# Fitting a minibinder to an Erysipelothrix response regulator

How do you hold on to a surface where oily and charged groups sit side by side? Covering hydrocarbon releases water and usually pays, while covering a charge is costly unless it finds a partner. Our target, a response regulator from Erysipelothrix, poses this problem across a patch of helix, strand and loop.

Here is the target, possibly a single domain of the protein: MYTITIISHHENLDILDCFDPTWCVKCVHTFPLQSEDTDCFLVDIDYCDHDGAALISWLNQNYHKPIVILTTRYRPKRTLELLVQGAQDYLVEPYNCEITHERITTLIETYDKRKHI

And here is our starting minibinder, 73 residues long: QYYELEIDPELSEEELEEFLFRMFAELIRDLKSMGSPEMVRYVGKKLKNSSIRTMIGTVKAAIKYVNDYRRNQ

In silico complex, binder last:
């Protein structure tokens, strides 16, 4: 059982249909200012209030948890820049539920903050 | 799983650039899982204002690194 925090203004995210029913999902719209007890962040770069790079940097400095980028269409150069900035993976609409579940689960289980700084 | 770079000669410059960025994103994901921050920084440095030729060379270097690492596992 994992806790997933989604950062997005978009309330009806298609990716929710792909989540494991045992996962606890939280949705916030901006920087999570309080200490969040989460296993993974999903950052919706199309619908967040801030520059995605700034948000990713902030999350890495404050939480040391894996970060996955969500996007409605593939933007290869931008996605790569965000991965270099500190995101660990990305998922693009339309989401494949088996791939989504596998990537999130594997990332949570294998993440070591010493390897990803 | 090993990477191989095969470039379709009929791609436009824009299509080739998109293909290369897709290859980079996959390679960066693997480099992060391998705990190779030096290669991640190298790729990031090379992407800024890079020509197609430089991007191809960078993809080849990243592919070699990942393949060599996996061969030695």
């Amino acid at each position: 059982m994992y806790t997933i925090t989604i950062i997005s203004h978009h309330e009806n995210l298609d990716i929710l249909d792909c989540f494991d029913p045992t996962w606890c999902v939280k949705c916030v719209h901006t920087f999570p200012l309080q200490s969040e007890d989460t296993d993974c962040f999903l950052v919706d770069i199309d619908y967040c209030d801030h520059d995605g790079a700034a948000l990713i940097s902030w999350l890495n400095q404050n939480y040391h948890k894996p970060i996955v980028i969500l996007t409605t269409r593939y933007r290869p150069k931008r996605t790569l820049e965000l991965l270099v900035q500190g995101a660990q993976d990305y998922l693009v609409e339309p989401y494949n539920c088996e791939i989504t579940h596998e990537r999130i689960t594997t990332l949570i289980e294998t993440y070591d903050k010493r390897k990803h700084i | 799983q090993y990477y191989e770079l095969e470039i379709d000669p009929e791609l436009s410059e824009e299509e080739l650039e998109e293909f290369l960025f897709r290859m980079f994103a996959e390679l960066i994901r693997d480099l992060k899982s391998m705990g190779s921050p030096e290669m991640v920084r190298y790729v990031g440095k090379k992407l800024k204002n890079s020509s197609i030729r430089t991007m191809i060379g960078t993809v080849k270097a990243a592919i070699k690194y990942v393949n060599d690492y996996r061969r030695n596992q």

All the structures and binding outcomes we discuss are computed predictions, not measurements. We compare each variant with the baseline, the best design so far, and every mutation is in the binder.

## Arginine 29 to aspartate

We begin in the binder's first helix, where arginine 29 to aspartate is predicted to be unfavorable for binding. A long positive side chain becomes short and negative. Neither this variant nor the start can be placed reliably on the target, so we cannot blame a particular contact.

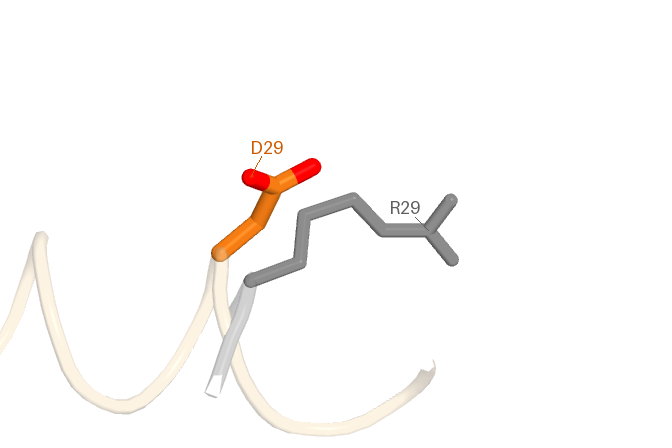
Arginine 29 to aspartate is overlaid with the old side chain gray and the new one orange; target residues, blue in other close-ups, are too distant to draw. Only one of the repeated predictions is pictured each time, with dashes for its possible hydrogen bonds; only those that persist from model to model count as bonds in the text.

## Glutamate 26 to phenylalanine

Grafting glutamate 26 to phenylalanine onto the baseline loosens its predicted grip. The first helix trades a carboxylate for an aromatic ring, but where that ring would land is uncertain.

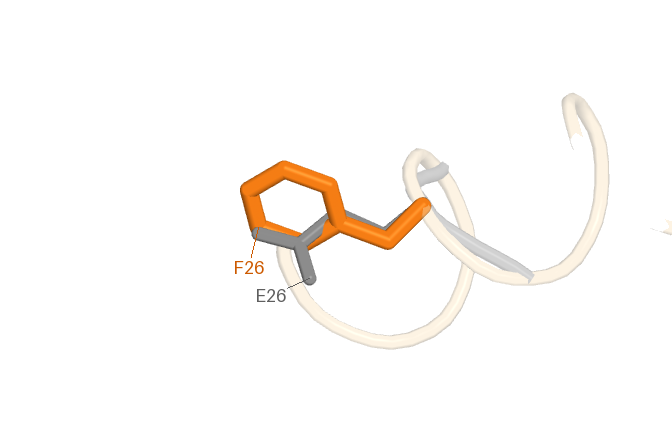
Glutamate 26 to phenylalanine is overlaid, with no target residue near enough to draw.

## Arginine 29 to tyrosine

As far as modelled binding goes, arginine 29 to tyrosine is detrimental. Tyrosine keeps bulk and can hydrogen bond, so perhaps the missing charge matters, though we have no dependable geometry to check.

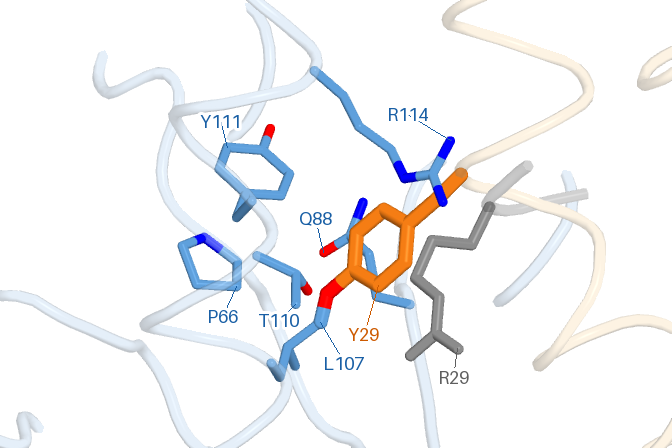
Arginine 29 to tyrosine is overlaid near target residues including Gln88, Leu107 and Tyr111.

## Lysine 32 to phenylalanine

Given lysine 32 to phenylalanine, the binder is expected to bind worse. A rigid ring replaces a flexible, charged chain late in the first helix, and the binder's placement stays unresolved.

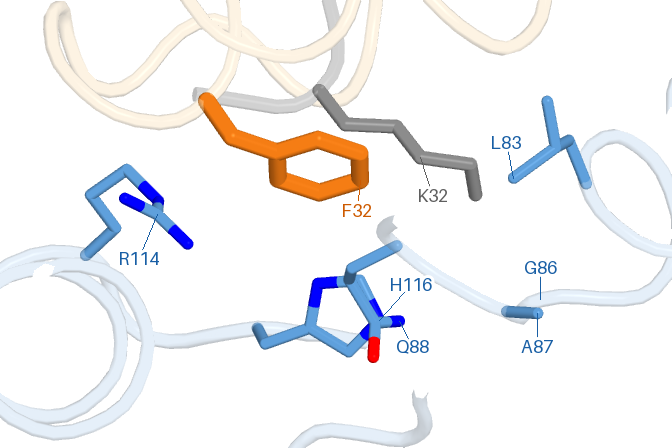
Lysine 32 to phenylalanine appears with target Leu83, Ala87 and Gln88.

## Glycine 44 to tryptophan

If we introduce glycine 44 to tryptophan, the computed verdict is essentially no change. We do now get a defined complex, with the indole reaching from the second helix to target Leu80, Glu81 and Val84. Those contacts bring no clear advantage, so we keep glycine.

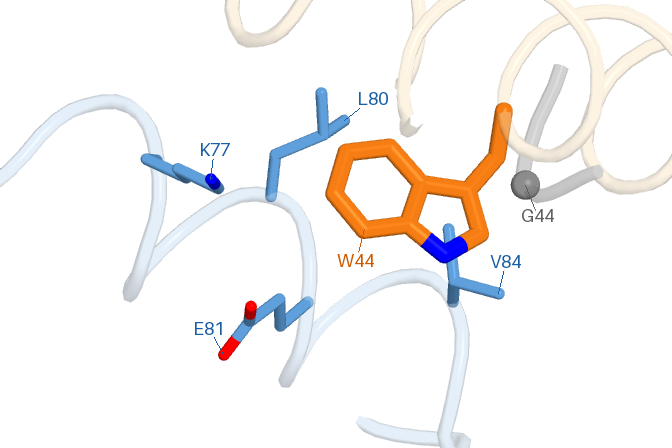
Glycine 44 to tryptophan appears with target Lys77, Leu80, Glu81 and Val84.

## Arginine 29 to tryptophan

Compared with the baseline, arginine 29 to tryptophan is predicted to reduce affinity. There is no trustworthy complex to inspect, but an acid and two aromatics have now fallen short here, suggesting that size cannot stand in for arginine's charge.

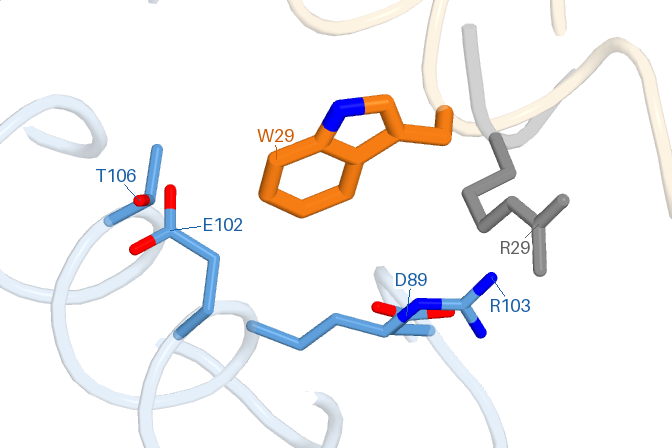
Arginine 29 to tryptophan is overlaid near target Asp89, Glu102, Arg103 and Thr106.

## Lysine 32 to alanine

Lysine 32 to alanine comes out unfavorable for predicted binding. Alanine suits a helix, so the cost may lie in lost reach or polarity. The arrangement is too uncertain to tell us.

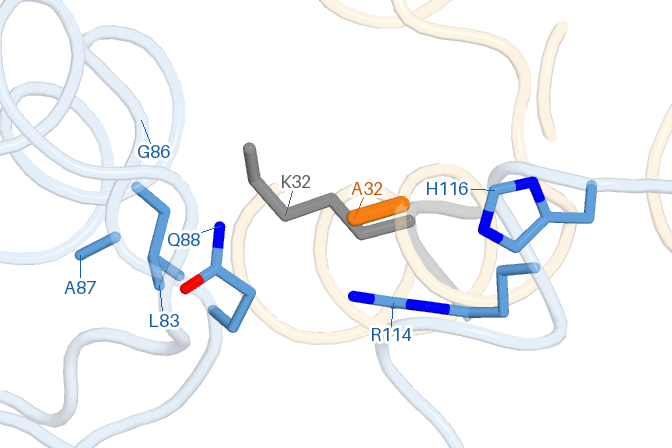
Lysine 32 to alanine appears with target Leu83, Ala87 and Gln88.

## Glutamate 4 to phenylalanine, phenylalanine 21 to glutamate, arginine 22 to glutamate

Adding glutamate 4 to phenylalanine, phenylalanine 21 to glutamate and arginine 22 to glutamate weakens the baseline's modelled hold. A loop gains a ring, and the first helix gains adjacent acids. Without a settled structure or separate variants, we cannot divide the blame.

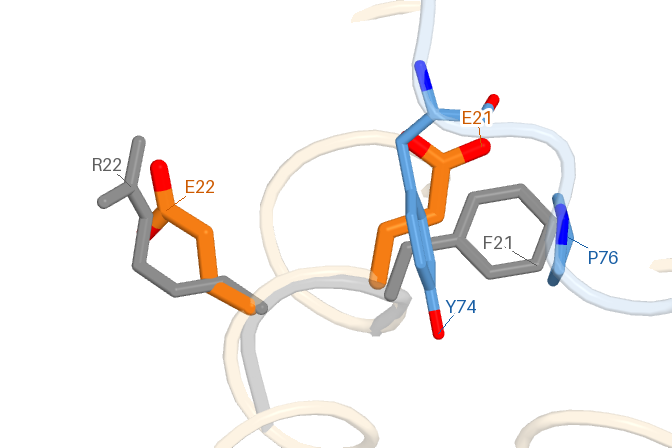
Phenylalanine 21 to glutamate and arginine 22 to glutamate are overlaid near target Tyr74 and Pro76.

## Arginine 22 to tyrosine

With arginine 22 to tyrosine, the binder is expected to bind much as before. Its placement remains unclear, but this charge seems dispensable. Our baseline is still the starting design.

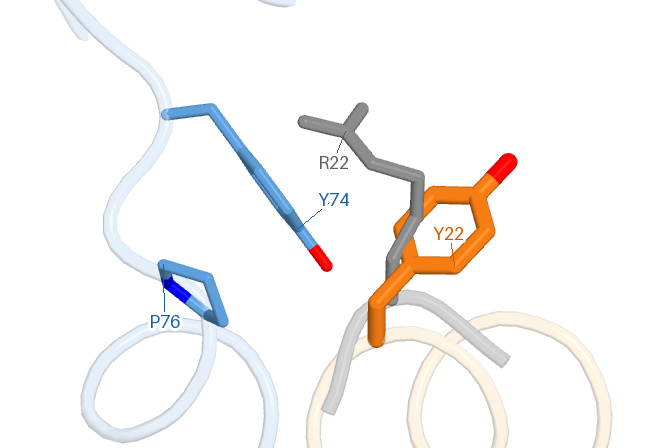
Arginine 22 to tyrosine appears with target Tyr74 and Pro76.

## Isoleucine 28 to valine

If we introduce isoleucine 28 to valine, the predicted verdict is a large improvement. The binder now takes a defined position, with Val28 in its first helix resting against target Leu80 and Leu83. Both side chains are branched and oily, but valine is one carbon smaller, which plausibly lets the helix settle closer. This becomes our baseline.

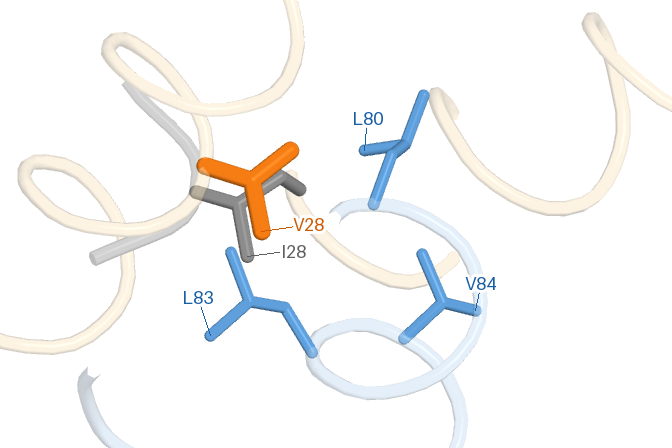
Isoleucine 28 to valine appears with target Leu80, Leu83 and Val84.

## Alanine 25 to valine

Against that new baseline, alanine 25 to valine is predicted to enhance affinity greatly. One helical turn from Val28, alanine only grazes the target. Valine presses against target Pro76, Thr79, Leu80 and Tyr90, and binder Glu26 gains a hydrogen bond to that tyrosine. The added methyl groups probably fill space that alanine leaves empty. We carry both valines forward.

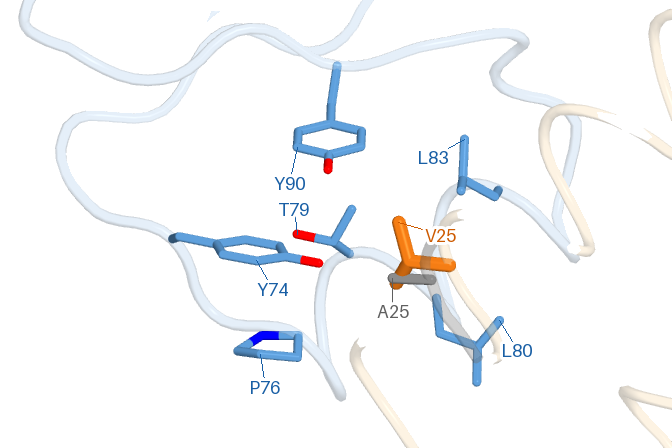
Alanine 25 to valine appears with target Pro76, Thr79, Leu80 and Tyr90.

## Phenylalanine 21 to glutamate

On its own, phenylalanine 21 to glutamate is computed to be unfavorable. The ring covers target Pro76, Lys77 and Leu80, whereas glutamate keeps the first two and loses the leucine. You might expect an acid to pair with that lysine, but no salt bridge appears, so we seem to surrender hydrophobic cover without compensation.

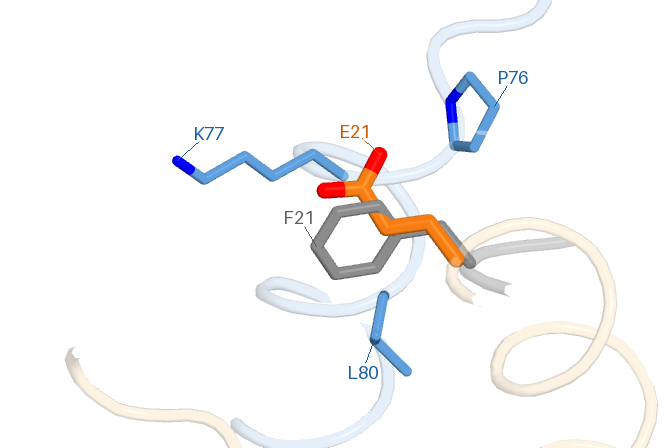
Phenylalanine 21 to glutamate appears with target Pro76, Lys77 and Leu80.

## Valine 25 to isoleucine, serine 33 to glutamate, valine 40 to methionine

Grafting on valine 25 to isoleucine, serine 33 to glutamate and valine 40 to methionine greatly loosens the predicted grip. Ile25 meets target Leu83 and Tyr90 but leaves Pro76, Thr79 and Leu80. Glu33 loses serine's faint touch on target Arg114, while Met40 reaches target Val84 and Ile117.

Elsewhere, binder Arg22 comes off target Pro76, binder Lys32 stops packing against target Ala87, and binder Glu26 loses its hydrogen bond. The larger residue at 25 may be displacing the helix, although we never see that mutation alone.

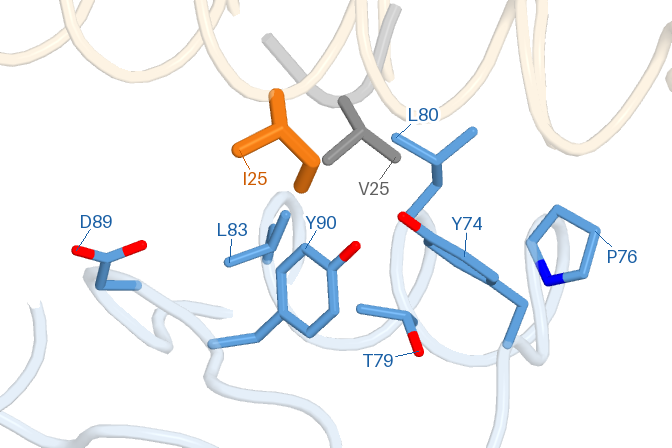
Valine 25 to isoleucine appears with target Pro76, Leu80, Leu83 and Tyr90.

## Arginine 22 to glutamine, arginine 29 to tyrosine, lysine 32 to methionine

For modelled binding, combining arginine 22 to glutamine, arginine 29 to tyrosine and lysine 32 to methionine is severely detrimental. In the baseline, Arg22 lies against target Tyr74 and Pro76, Arg29 forms a salt bridge with target Asp89, and Lys32 hydrogen bonds to the target backbone at Leu83 and Ala87. With all three charges gone, the binder has no reliable placement. The salt bridge is a reasonable suspect, but its share is unknown.

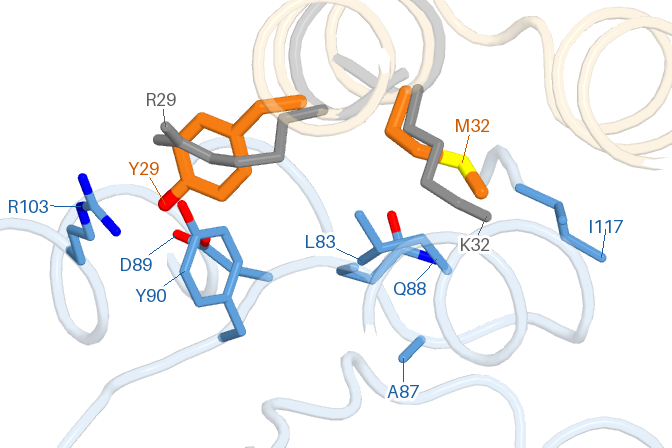
Lysine 32 to methionine and arginine 29 to tyrosine are overlaid on the earlier complex, near target Leu83, Ala87, Asp89 and Tyr90.

## Arginine 29 to glutamate

Given arginine 29 to glutamate alone, the binder is expected to bind far worse. Arginine leans on target Tyr90 and pairs with Asp89, despite the target's positive Arg103 nearby. An acid might in principle exploit Arg103, yet the complex becomes ill defined. We can infer that Asp89 is the more important neighbor.

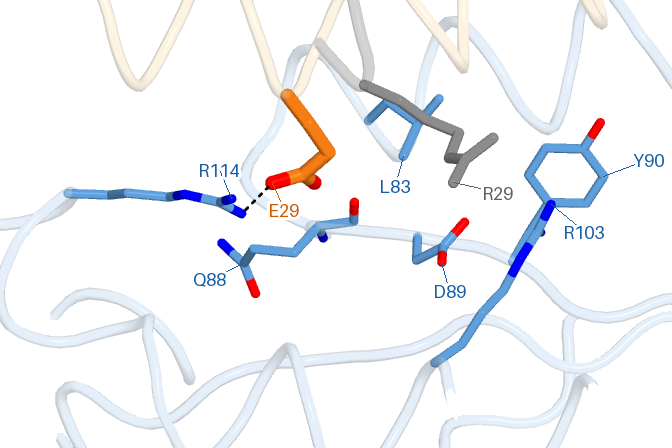
Arginine 29 to glutamate appears with target Asp89, Tyr90 and Arg103.

## Glutamate 10 to asparagine, arginine 22 to isoleucine, phenylalanine 24 to leucine

If we introduce glutamate 10 to asparagine, arginine 22 to isoleucine and phenylalanine 24 to leucine, the computed verdict is improvement. Loop position 10 makes no lasting contact either way. Position 22 still meets target Tyr74 and Pro76, and position 24 still meets target Leu80, so the contacts do not explain the gain. Isoleucine may suit those rings, or leucine may fit more easily. All three mutations enter the baseline together.

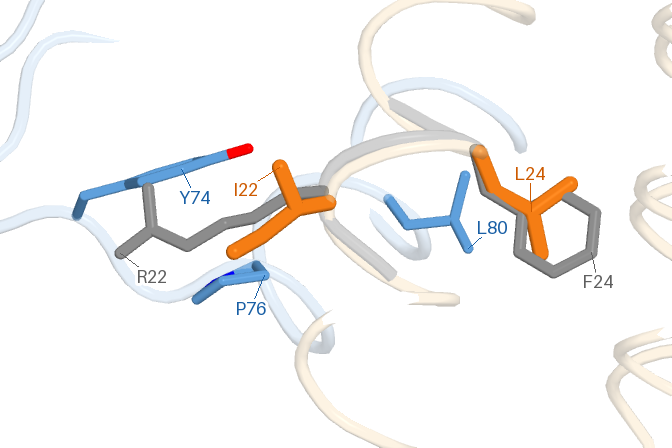
Arginine 22 to isoleucine and phenylalanine 24 to leucine appear with target Tyr74, Pro76 and Leu80.

## Leucine 24 to tryptophan

Relative to this baseline, leucine 24 to tryptophan is predicted to reduce affinity sharply. Both residues touch target Leu80, so keeping a contact is evidently not enough. The broad indole may crowd the interface or the binder's own helices.

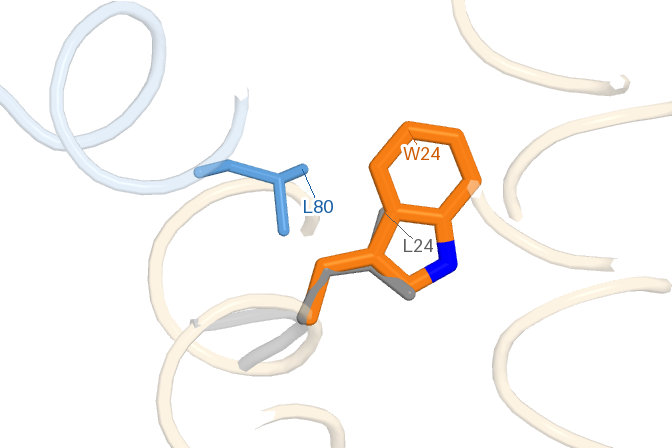
Leucine 24 to tryptophan appears with target Leu80.

## Isoleucine 22 to phenylalanine, leucine 24 to valine, glycine 35 to tyrosine

Together, isoleucine 22 to phenylalanine, leucine 24 to valine and glycine 35 to tyrosine are strongly unfavorable for predicted binding. Phe22 keeps target Tyr74 but loses Pro76, and Val24 still reaches target Leu80. In a loop where glycine only brushes target Lys115, tyrosine lies against that residue and Arg114, hydrogen bonding to the latter's backbone. Binder Glu17 even gains a salt bridge to target Lys77. Poorer helix packing or the loss of a flexible glycine may outweigh these additions.

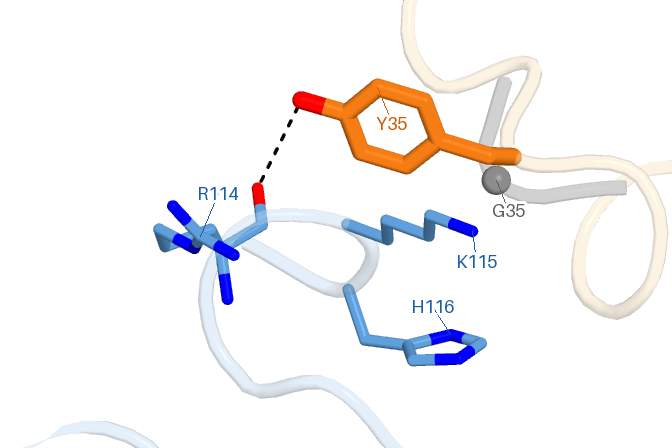
Glycine 35 to tyrosine appears with target Arg114, Lys115 and His116.

## Lysine 32 to threonine

As far as computed binding goes, lysine 32 to threonine is roughly neutral. Threonine keeps contact with target Gln88 but gives up the packing and backbone hydrogen bonds at Leu83 and Ala87. Meanwhile, binder Val28 picks up target Val84, which may compensate. We retain lysine.

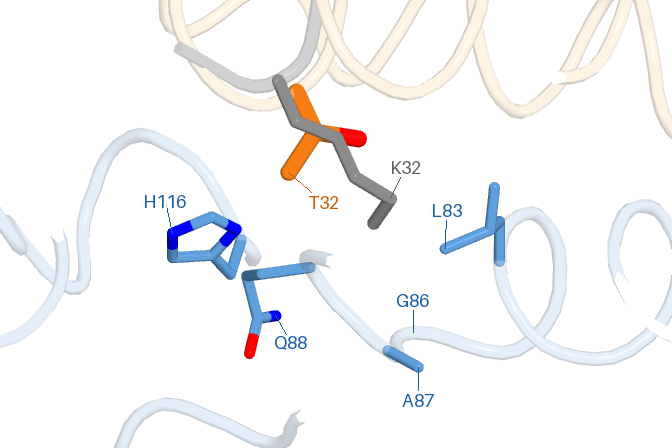
Lysine 32 to threonine appears with target Leu83, Ala87 and Gln88.

## What this target asks of a binder

Our best design carries glutamate 10 to asparagine, arginine 22 to isoleucine, phenylalanine 24 to leucine, alanine 25 to valine and isoleucine 28 to valine. It is predicted to bind far better than the start, through a confidently modelled interface.

Here is its sequence: QYYELEIDPNLSEEELEEFLFIMLVELVRDLKSMGSPEMVRYVGKKLKNSSIRTMIGTVKAAIKYVNDYRRNQ

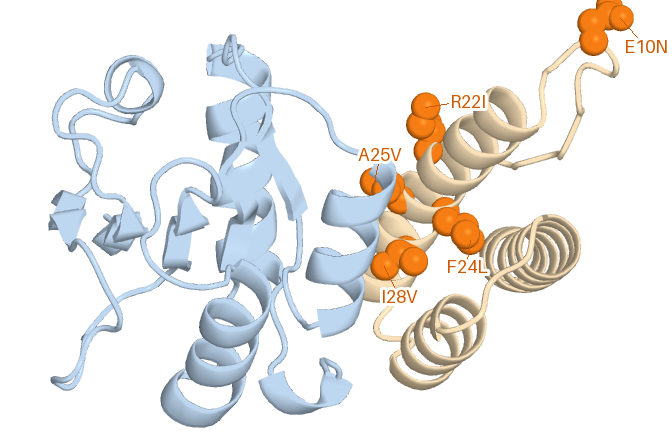
The whole complex shows the target in pale blue and the binder in pale orange, with side chains changed from the start as orange spheres.

The predictions favor a closely fitted hydrophobic face on the binder's first helix, laid across target Pro76, Thr79, Leu80 and Leu83. Valines at binder positions 25 and 28 have the clearest support. Around them, position 21 prefers phenylalanine to an acid, while isoleucine at 22 and leucine at 24 are favored as part of a group. The second helix adds Leu47 against target Leu80, and Val40 and Arg41 against target Ile117.

At the polar edge, the predictions favor binder Arg29 pairing with target Asp89 and binder Glu26 hydrogen bonding to target Tyr90. Position 32 accepts lysine or threonine, whereas alanine and phenylalanine fare worse in the starting design.

They argue against replacing Arg29 with an acid or an aromatic, putting tryptophan at 24, or accepting new peripheral contacts at the expense of the central fit. What they favor is hydrocarbon of just the size the surface allows, bordered by polar groups that have partners.